The target is a protein-tyrosine-phosphatase from Gammaproteobacteria: MRILMVCLGNICRSPSAEGVLRHKLKQAGLVDKVFVDSAGIGGWHEGDTPDKRAQKVAKNRGYDISGLGARQIQPDDFSSFDVILGMDHNNIKALKQMPQGSAVIDLFLNYAHAERTEMVDPYYGDMQDFDQMFDLLEVGCDAIIQRLKGQL

The starting design is a 72-residue minibinder: QRERERRRALHRAMKEFLLQNLDAPVEENFDLMREFLREYYEEHGLQQQLQQFQQGNGEGYSKEELKELMPS

Computed backbone of the complex, before any changes:
Amino acid sequence: MRILMVCLGNICRSPSAEGVLRHKLKQAGLVDKVFVDSAGIGGWHEGDTPDKRAQKVAKNRGYDISGLGARQIQPDDFSSFDVILGMDHNNIKALKQMPQGSAVIDLFLNYAHAERTEMVDPYYGDMQDFDQMFDLLEVGCDAIIQRLKGQL
Amino acid sequence: QRERERRRALHRAMKEFLLQNLDAPVEENFDLMREFLREYYEEHGLQQQLQQFQQGNGEGYSKEELKELMPS
């Protein structure tokens, strides 16, 4: 199983989602069966590490995302991954306008627990917005782990 | 406050613009964003931002400056 986390710039939501899910996959003994990565709809942050606020909240919760580098989604990703998860409906719209492959495209929280709730971009908020993002990511990734256990 | 609201409004408009222009090379996105910001500042009467944007020979923000404004 190969999962790609996608947000607009790949410095806040999607690298955080990648880090949380990777950590939980390791805890569940699933790292040999499930691969996770992240990318952005746009490429303007390419090569950048995640937002420092996201890195700080992640570290405080036991996740390490400091080594991740932003990248733009590529045509090959649509066939290399089984599932591509957008963080908000604008991400989904953009993904569906690109050349399609075999990957299933879904909203992160809809894939996790059948809720059509968006992951709000915390960039223009404060540390509380980043903490709230990680609260939602943890719940969502726990549900994804349960979903994956039922499939494997 | 009002500054936070102005920043959120700008970023919403930038996001919408970029989503309509998701074609091709990243360098083109930077040039398109410079043009968008010039028009946005003019239309919204943001004179201080327009003056800062036009510093130097009028080329607009550097790539590094644009990255600080670009959506995440």

The site centres on the target's phosphate-binding loop, Cys7 to Arg13, flanked by one loop bearing Trp44 and His45 and another bearing Asp121, Tyr123 and Tyr124. The binder's C-terminal Ser72 sits at the central loop, while its Leu18, Asn29, Phe30, Met70 and Pro71 gather around target Trp44. Nothing is measured in a lab: every structure and effect comes from a computer prediction.

Round 1 tests V26E+M70V, which according to the structural model decreases binding to the target. Binder Val26 originally rests against target Gly43, and Met70 against target Trp44. The variant cannot be placed reliably, so the cause is uncertain: a charge at a nonpolar contact or a shorter reach toward the indole ring could each be costly.

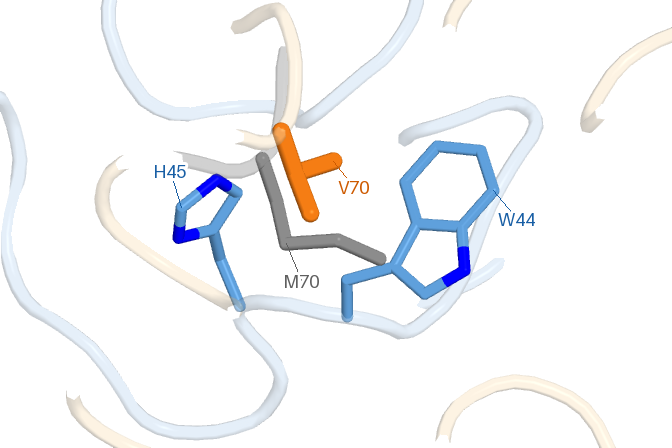
M70V is shown beside target Trp44 and His45, with the old side chain gray, the new one orange and target residues blue. These views use one predicted model apiece and draw its polar contacts as dashes; some don't hold up in repeat predictions, and the text doesn't count them.

In round 2, with the working design as the baseline, S72Q keeps predicted affinity about level. Binder Ser72 hydrogen-bonds to target Asp121 and, through its backbone, to Gly9 and Asn10. Glutamine shifts those backbone bonds to Leu8 and Gly9 and adds a bond to target His45. Binder Met70 gains a backbone bond, but Pro71 loses its bonds to target Trp44 and His45. Gains and losses seem to cancel, and serine stays.

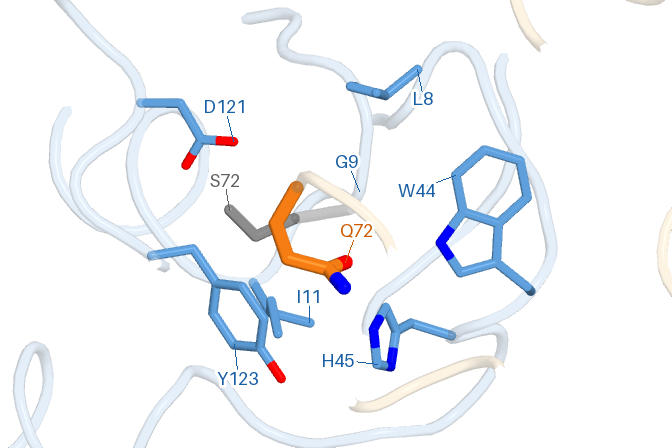
S72Q is shown among target Leu8, Gly9, His45, Asp121 and Tyr123.

The K15F+P71R variant of round 3 looks, in prediction, like a worse binder than the working design. Both original residues touch target Leu8, and binder Pro71 also lies against target Trp44. No dependable arrangement emerges for the variant. Losing proline's rigid ring may loosen the tail, though the phenylalanine could be equally responsible.

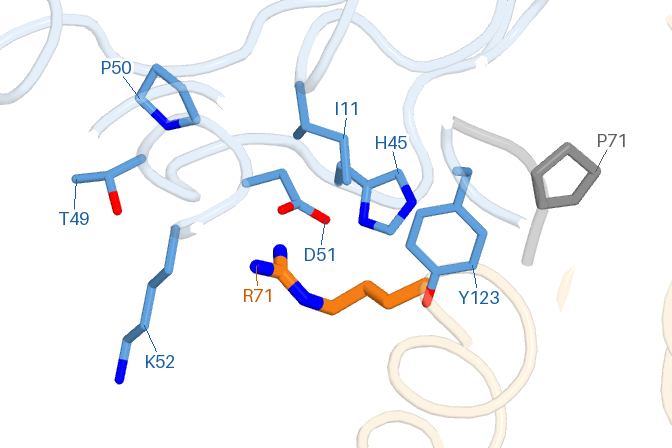
P71R is laid onto the earlier design's pose near target His45, Asp51, Lys52 and Tyr123.

Round 4 brings L19A+M70T, whose predicted hold on the target is looser than the working design's. Binder Leu19 normally meets target Asn90, and Met70 meets target Trp44. The new contacts are unclear, but both replacements remove nonpolar surface. As in round 1, a short, branched residue may substitute poorly for methionine, although neither round isolates it.

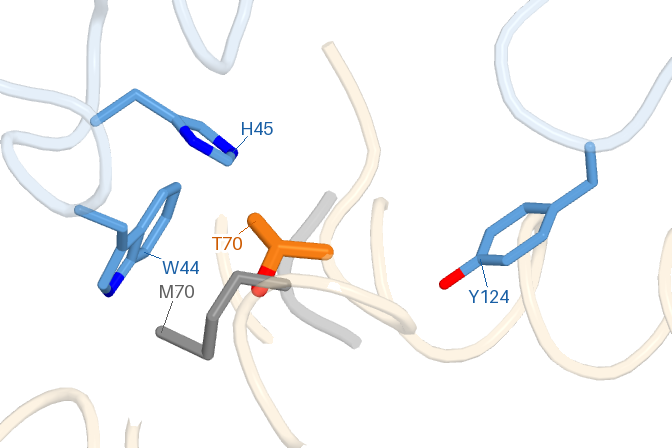
M70T appears with target Trp44, His45 and Tyr124.

In round 5, according to the model, S72A leaves binding essentially unaffected. Alanine gives up hydrogen bonds to target Asp121 and Asn10 but keeps the backbone bond to Gly9 and still nestles against Ile11, Cys12 and Tyr123. The serine hydroxyl therefore seems dispensable. The replacement is not adopted.

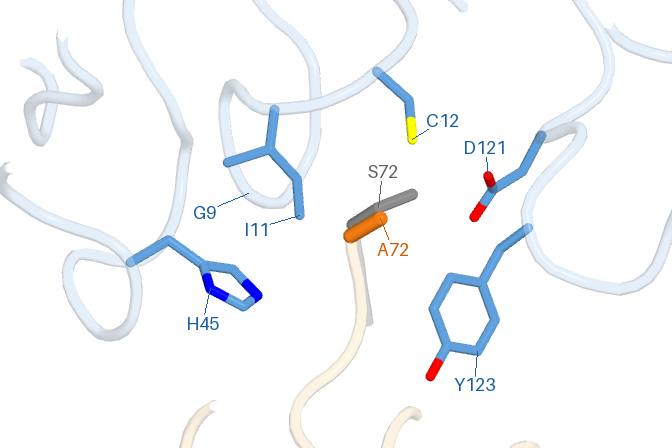
S72A is shown with target Gly9, Ile11, Cys12, Asp121 and Tyr123.

Relative to the working design, L18K+L19M+L22E lowers predicted affinity in round 6. These binder leucines touch target Trp44, Asn90 and Ile41, respectively. The variant's placement is unresolved, but putting charges against an indole and an isoleucine plausibly spoils a hydrophobic patch. The leucines stay.

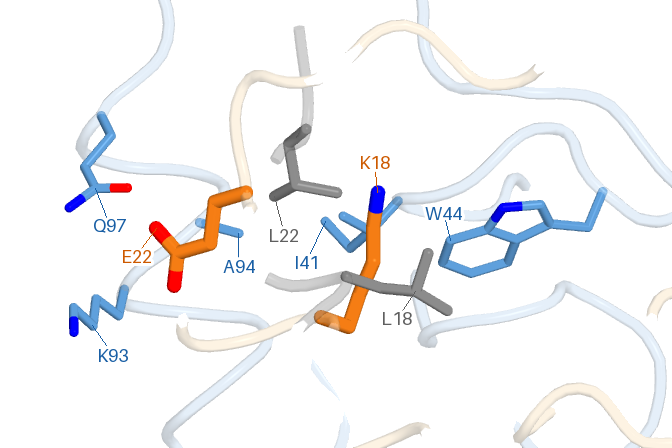
L22E and L18K are drawn near target Ile41, Trp44, Lys93 and Gln97.

In round 7, the modelled R8H+K15R+S72D variant looks like a worse binder than the working design. Originally, binder Arg8 only grazes target Tyr124 and Gly125, Lys15 leans on target Leu8, and Ser72 occupies the central loop. Aspartate adds a charge beside the terminal carboxylate, which may be hard to bury, but without a trustworthy structure no single replacement can be blamed.

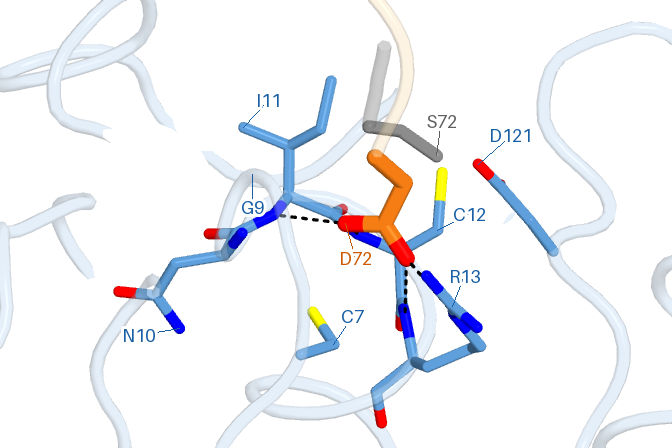
S72D is shown at the target loop from Cys7 to Arg13, together with Asp121.

Round 8 tests H11Y, and judged against the working design, its predicted hold on the target is firmer. Binder His11 contacts only target Tyr124. Tyrosine keeps that contact, extends to Tyr123 and hydrogen-bonds to Asp121. A longer aromatic side chain with a hydroxyl tip appears well matched to a loop offering both rings and a carboxylate. H11Y enters the working design.

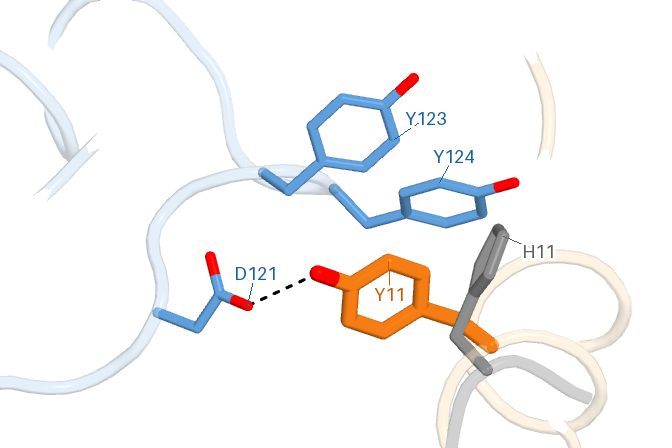
H11Y is shown beside target Asp121, Tyr123 and Tyr124.

According to the model, E68P+S72A increases binding in round 9. Binder Pro68 preserves the glutamate's backbone bond to target Tyr123. Ala72 loses the bond to target Asp121 and picks up contact with Tyr123. Elsewhere, binder Asn29 regains contact with target Trp44, and Lys15 approaches the like-charged target Arg13. Since S72A alone is neutral in round 5, proline may help by stiffening the approach to the tail, though that comparison lacks Tyr11. Both replacements are kept.

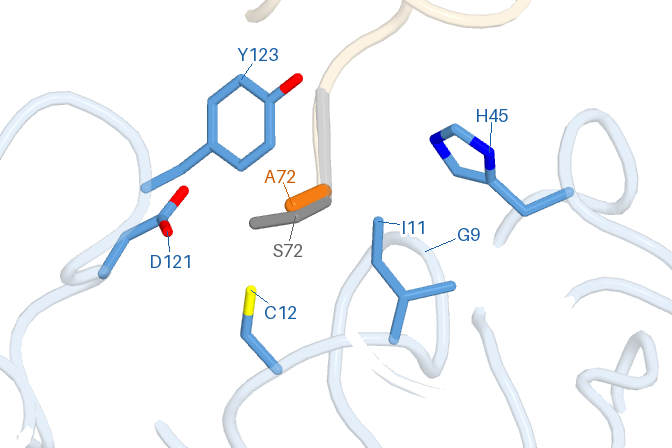
S72A appears among target Gly9, Ile11, Cys12, Asp121 and Tyr123.

With the working design as the baseline, V26T+N29Q raises predicted affinity in round 10. Binder Thr26 meets target Gly43 as valine does, and Gln29 meets target Trp44 as asparagine does. Threonine adds a hydroxyl at similar size and glutamine adds reach, but the unchanged partners do not explain the gain. Both replacements carry forward.

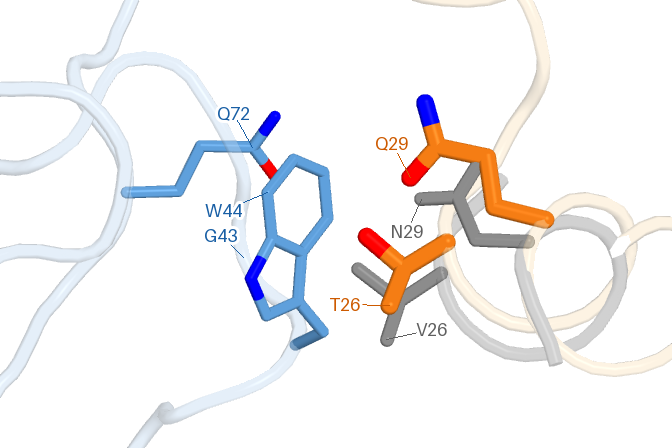
V26T and N29Q are shown with target Gly43, Trp44 and Gln72.

The L22H+K67M variant of round 11 is predicted to be a far worse binder than the working design. Binder Leu22 covers target Ile41 and Trp44. Binder Lys67 runs along target His45, hydrogen-bonds to the Glu46 backbone and forms a salt bridge with Asp48. The variant finds no convincing position, perhaps because methionine cannot supply those polar bonds and histidine is too polar for the leucine's place.

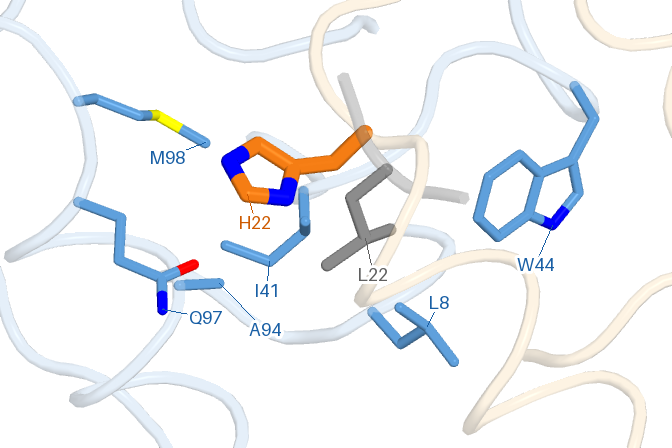
L22H is shown near target Leu8, Ile41, Trp44 and Met98.

Judged against the working design, the R8A+L18I variant of round 12 has a firmer computed hold. Binder position 8 touches target Tyr124 before and after, and position 18 likewise stays on target Trp44. Alanine suits a helix and isoleucine may fit the indole more closely, but the contacts leave the cause open. Both replacements are retained.

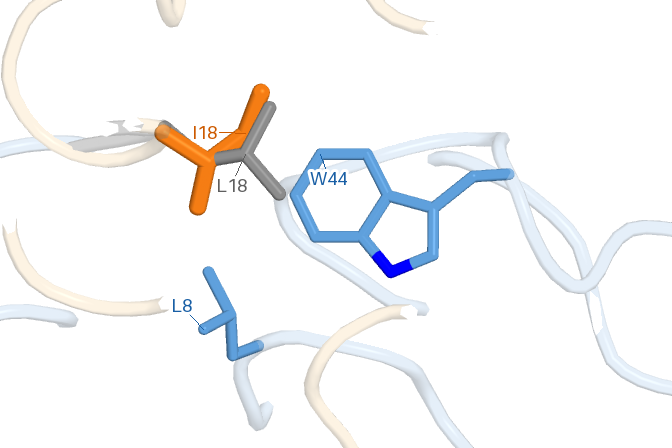
L18I is drawn beside target Leu8 and Trp44.

Round 13 tests Y11H+I18L+A72S, which according to the model sharply decreases binding. All three restore starting residues. Binder His11 still touches target Tyr123 and Tyr124 but loses Asp121, while Leu18 remains on target Trp44. Ser72 bonds to target Asp121 and loses Cys12. Round 8 suggests that removing the tyrosine accounts for at least part of the drop, and the reversions are discarded.

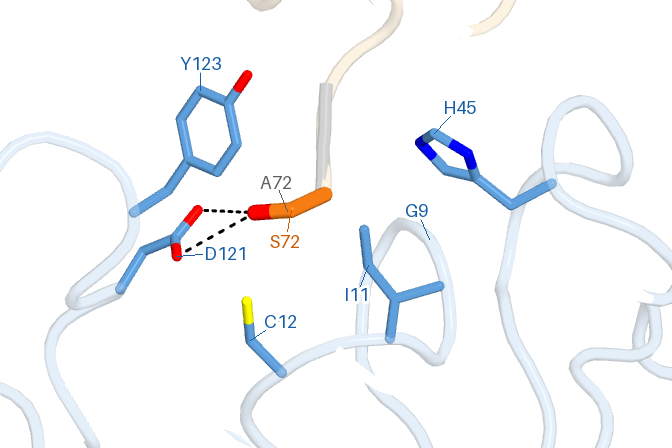
A72S is shown with target Gly9, Ile11, Cys12, Asp121 and Tyr123.

In round 14, N21H+G58P+A72M raises predicted affinity above that of the working design. Binder Met72 keeps alanine's contacts and reaches further, to target Asp51 and Pro122, suggesting that its flexible side chain fills spare room. Binder loop positions 21 and 58 make no lasting contact before or after, though they could affect the fold. All three replacements are kept, despite the loss of binder Pro68's backbone bond to target Tyr123.

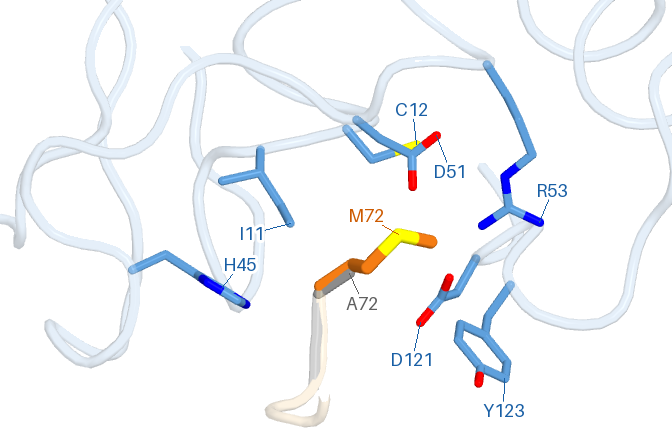
A72M is shown among target Ile11, Cys12, Asp51, Arg53 and Tyr123.

The R7M+M72N variant of round 15 looks, as modelled, like a worse binder than the working design. Binder Met7 gains a contact with target Tyr124 that arginine lacks. Asn72, however, no longer reaches target Asp51 or Pro122, and binder Pro71 stops resting on target Trp44. The shorter, polar terminal residue probably costs more than the new contact returns.

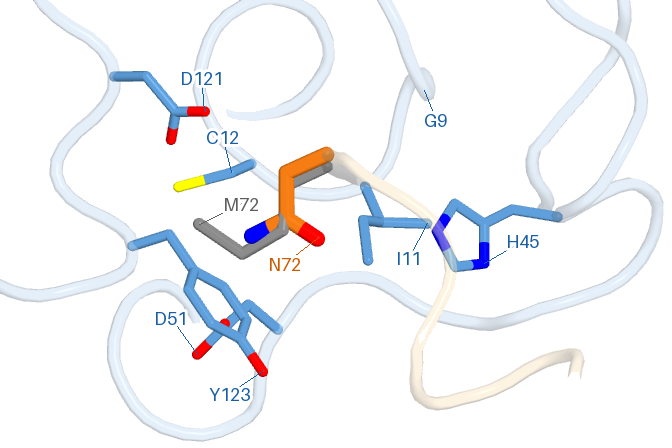
M72N appears with target Gly9, Ile11, Cys12, Asp51 and Tyr123.

Round 16 brings R4E+R7L+Y11R, whose expected hold is far looser than the working design's. Binder Glu4 loses arginine's hydrogen bond to the target Tyr124 backbone, and position 7 stays out of steady contact. Arg11 retains only target Tyr124, giving up Tyr123 and, despite its opposite charge, Asp121. Binder Leu19 and Gln29 gain interactions while Lys67 and Pro71 lose hydrogen bonds. A weakened grip on the target's tyrosine loop is the likely cause.

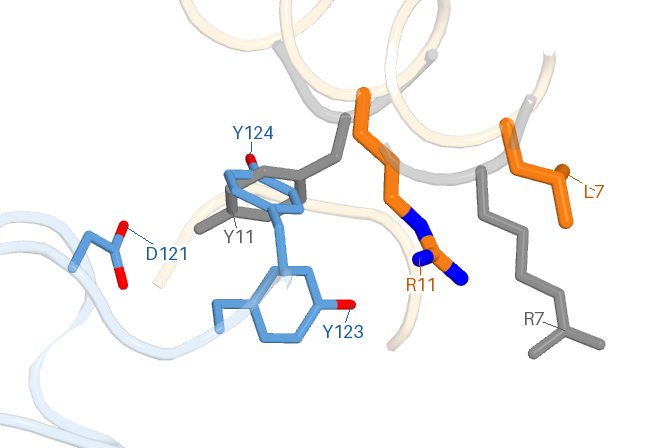
Y11R and R7L are shown near target Asp121, Tyr123 and Tyr124.

According to the model, R7E+I18L+M72S decreases binding in round 17. Binder position 7 has no persistent partner either way, and Leu18 keeps isoleucine's contact with target Trp44. Ser72 gains a hydrogen bond to target Asp121 but forfeits Asp51, Pro122 and Tyr123. That bond seems a poor exchange for methionine's broad contact, although the other replacements may contribute.

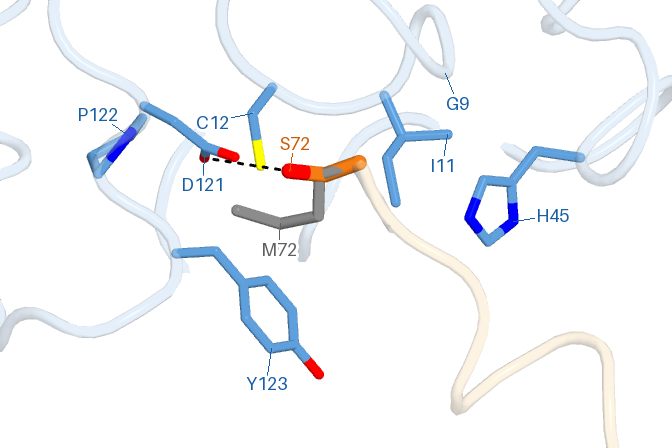
M72S is drawn with target Ile11, Cys12, Asp121, Pro122 and Tyr123.

In round 18, the K15E+P71K variant looks like a far worse predicted binder than the working design. Binder Lys15 lies against target Leu8, close to Arg13, and forms a salt bridge with Asp121. Pro71 makes backbone bonds to target Trp44 and His45. The new arrangement is too uncertain to read, but glutamate could repel Asp121, and lysine would remove proline's restraint on the tail.

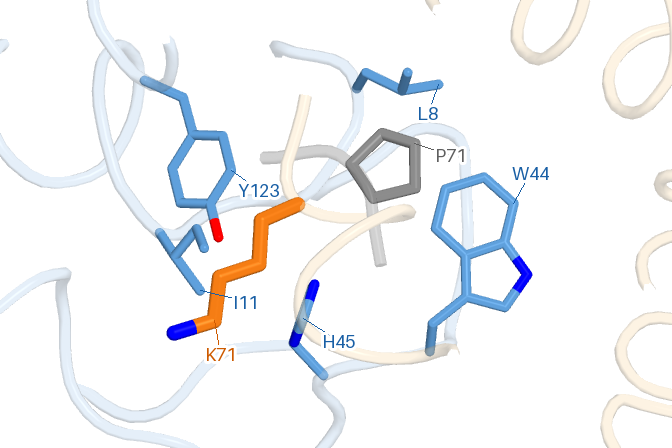
P71K is shown among target Leu8, Ile11, Trp44, His45 and Tyr123.

Round 19 tests K15Y, and judged against the working design, its predicted hold is far looser. Binder Tyr15 still touches target Leu8 and finds a hydrogen bond to Asp88, but the salt bridge to Asp121 disappears, and binder Met72 loses target Pro122. The lysine's charge pairing appears to outweigh any repulsion from target Arg13, though the ring's bulk may also matter. Lys15 stays.

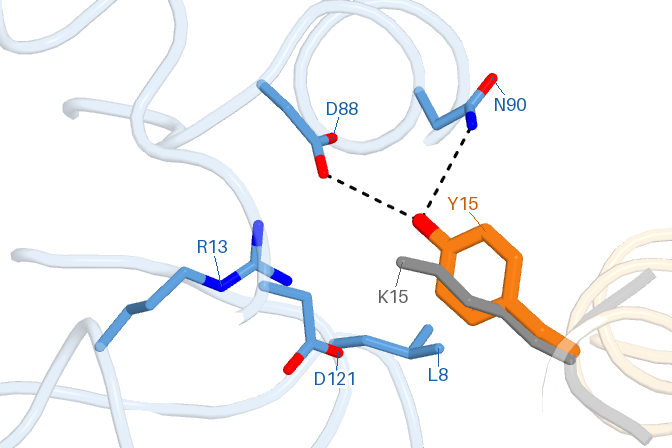
K15Y is shown beside target Leu8, Arg13, Asp88 and Asp121.

The best design is the working design from round 14, which carries R8A+H11Y+L18I+N21H+V26T+N29Q+G58P+E68P+S72M and is predicted to bind far better than the start, through a confidently modelled interface: QRERERRAALYRAMKEFILQHLDAPTEEQFDLMREFLREYYEEHGLQQQLQQFQQGNPEGYSKEELKPLMPM

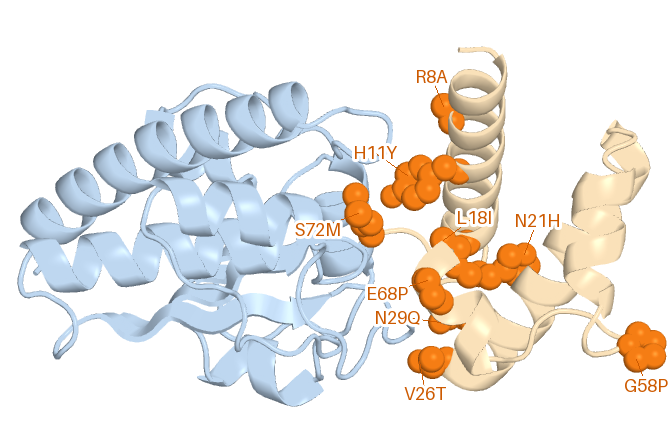
The whole final complex is shown with the target pale blue, the binder pale orange and side chains that differ from the start as orange spheres.

The predictions favor a binder that engages the central loop and both flanks. Facing target Asp121, Tyr123 and Tyr124, they favor a hydroxyl-bearing aromatic, tyrosine, at binder position 11 and a positively charged lysine at 15, each supported by a single replacement. In the central loop they favor a terminal residue that bonds its backbone to target Gly9, preferably with a long nonpolar side chain like that of Met72, preceded by rigid Pro68 and Pro71.

Around target Trp44 they favor a largely hydrophobic enclosure of binder Ile18, Leu22, Phe30 and Met70, edged by neutral Thr26 and Gln29, with Lys67 paired to target Asp48. These preferences, like those in the tail, rest on contacts and combined replacements and are less certain. The predictions argue against charges in that enclosure, short branched residues at 70, basic residues at 71, exchanging Met72 for a small polar residue, and giving up Tyr11 or Lys15.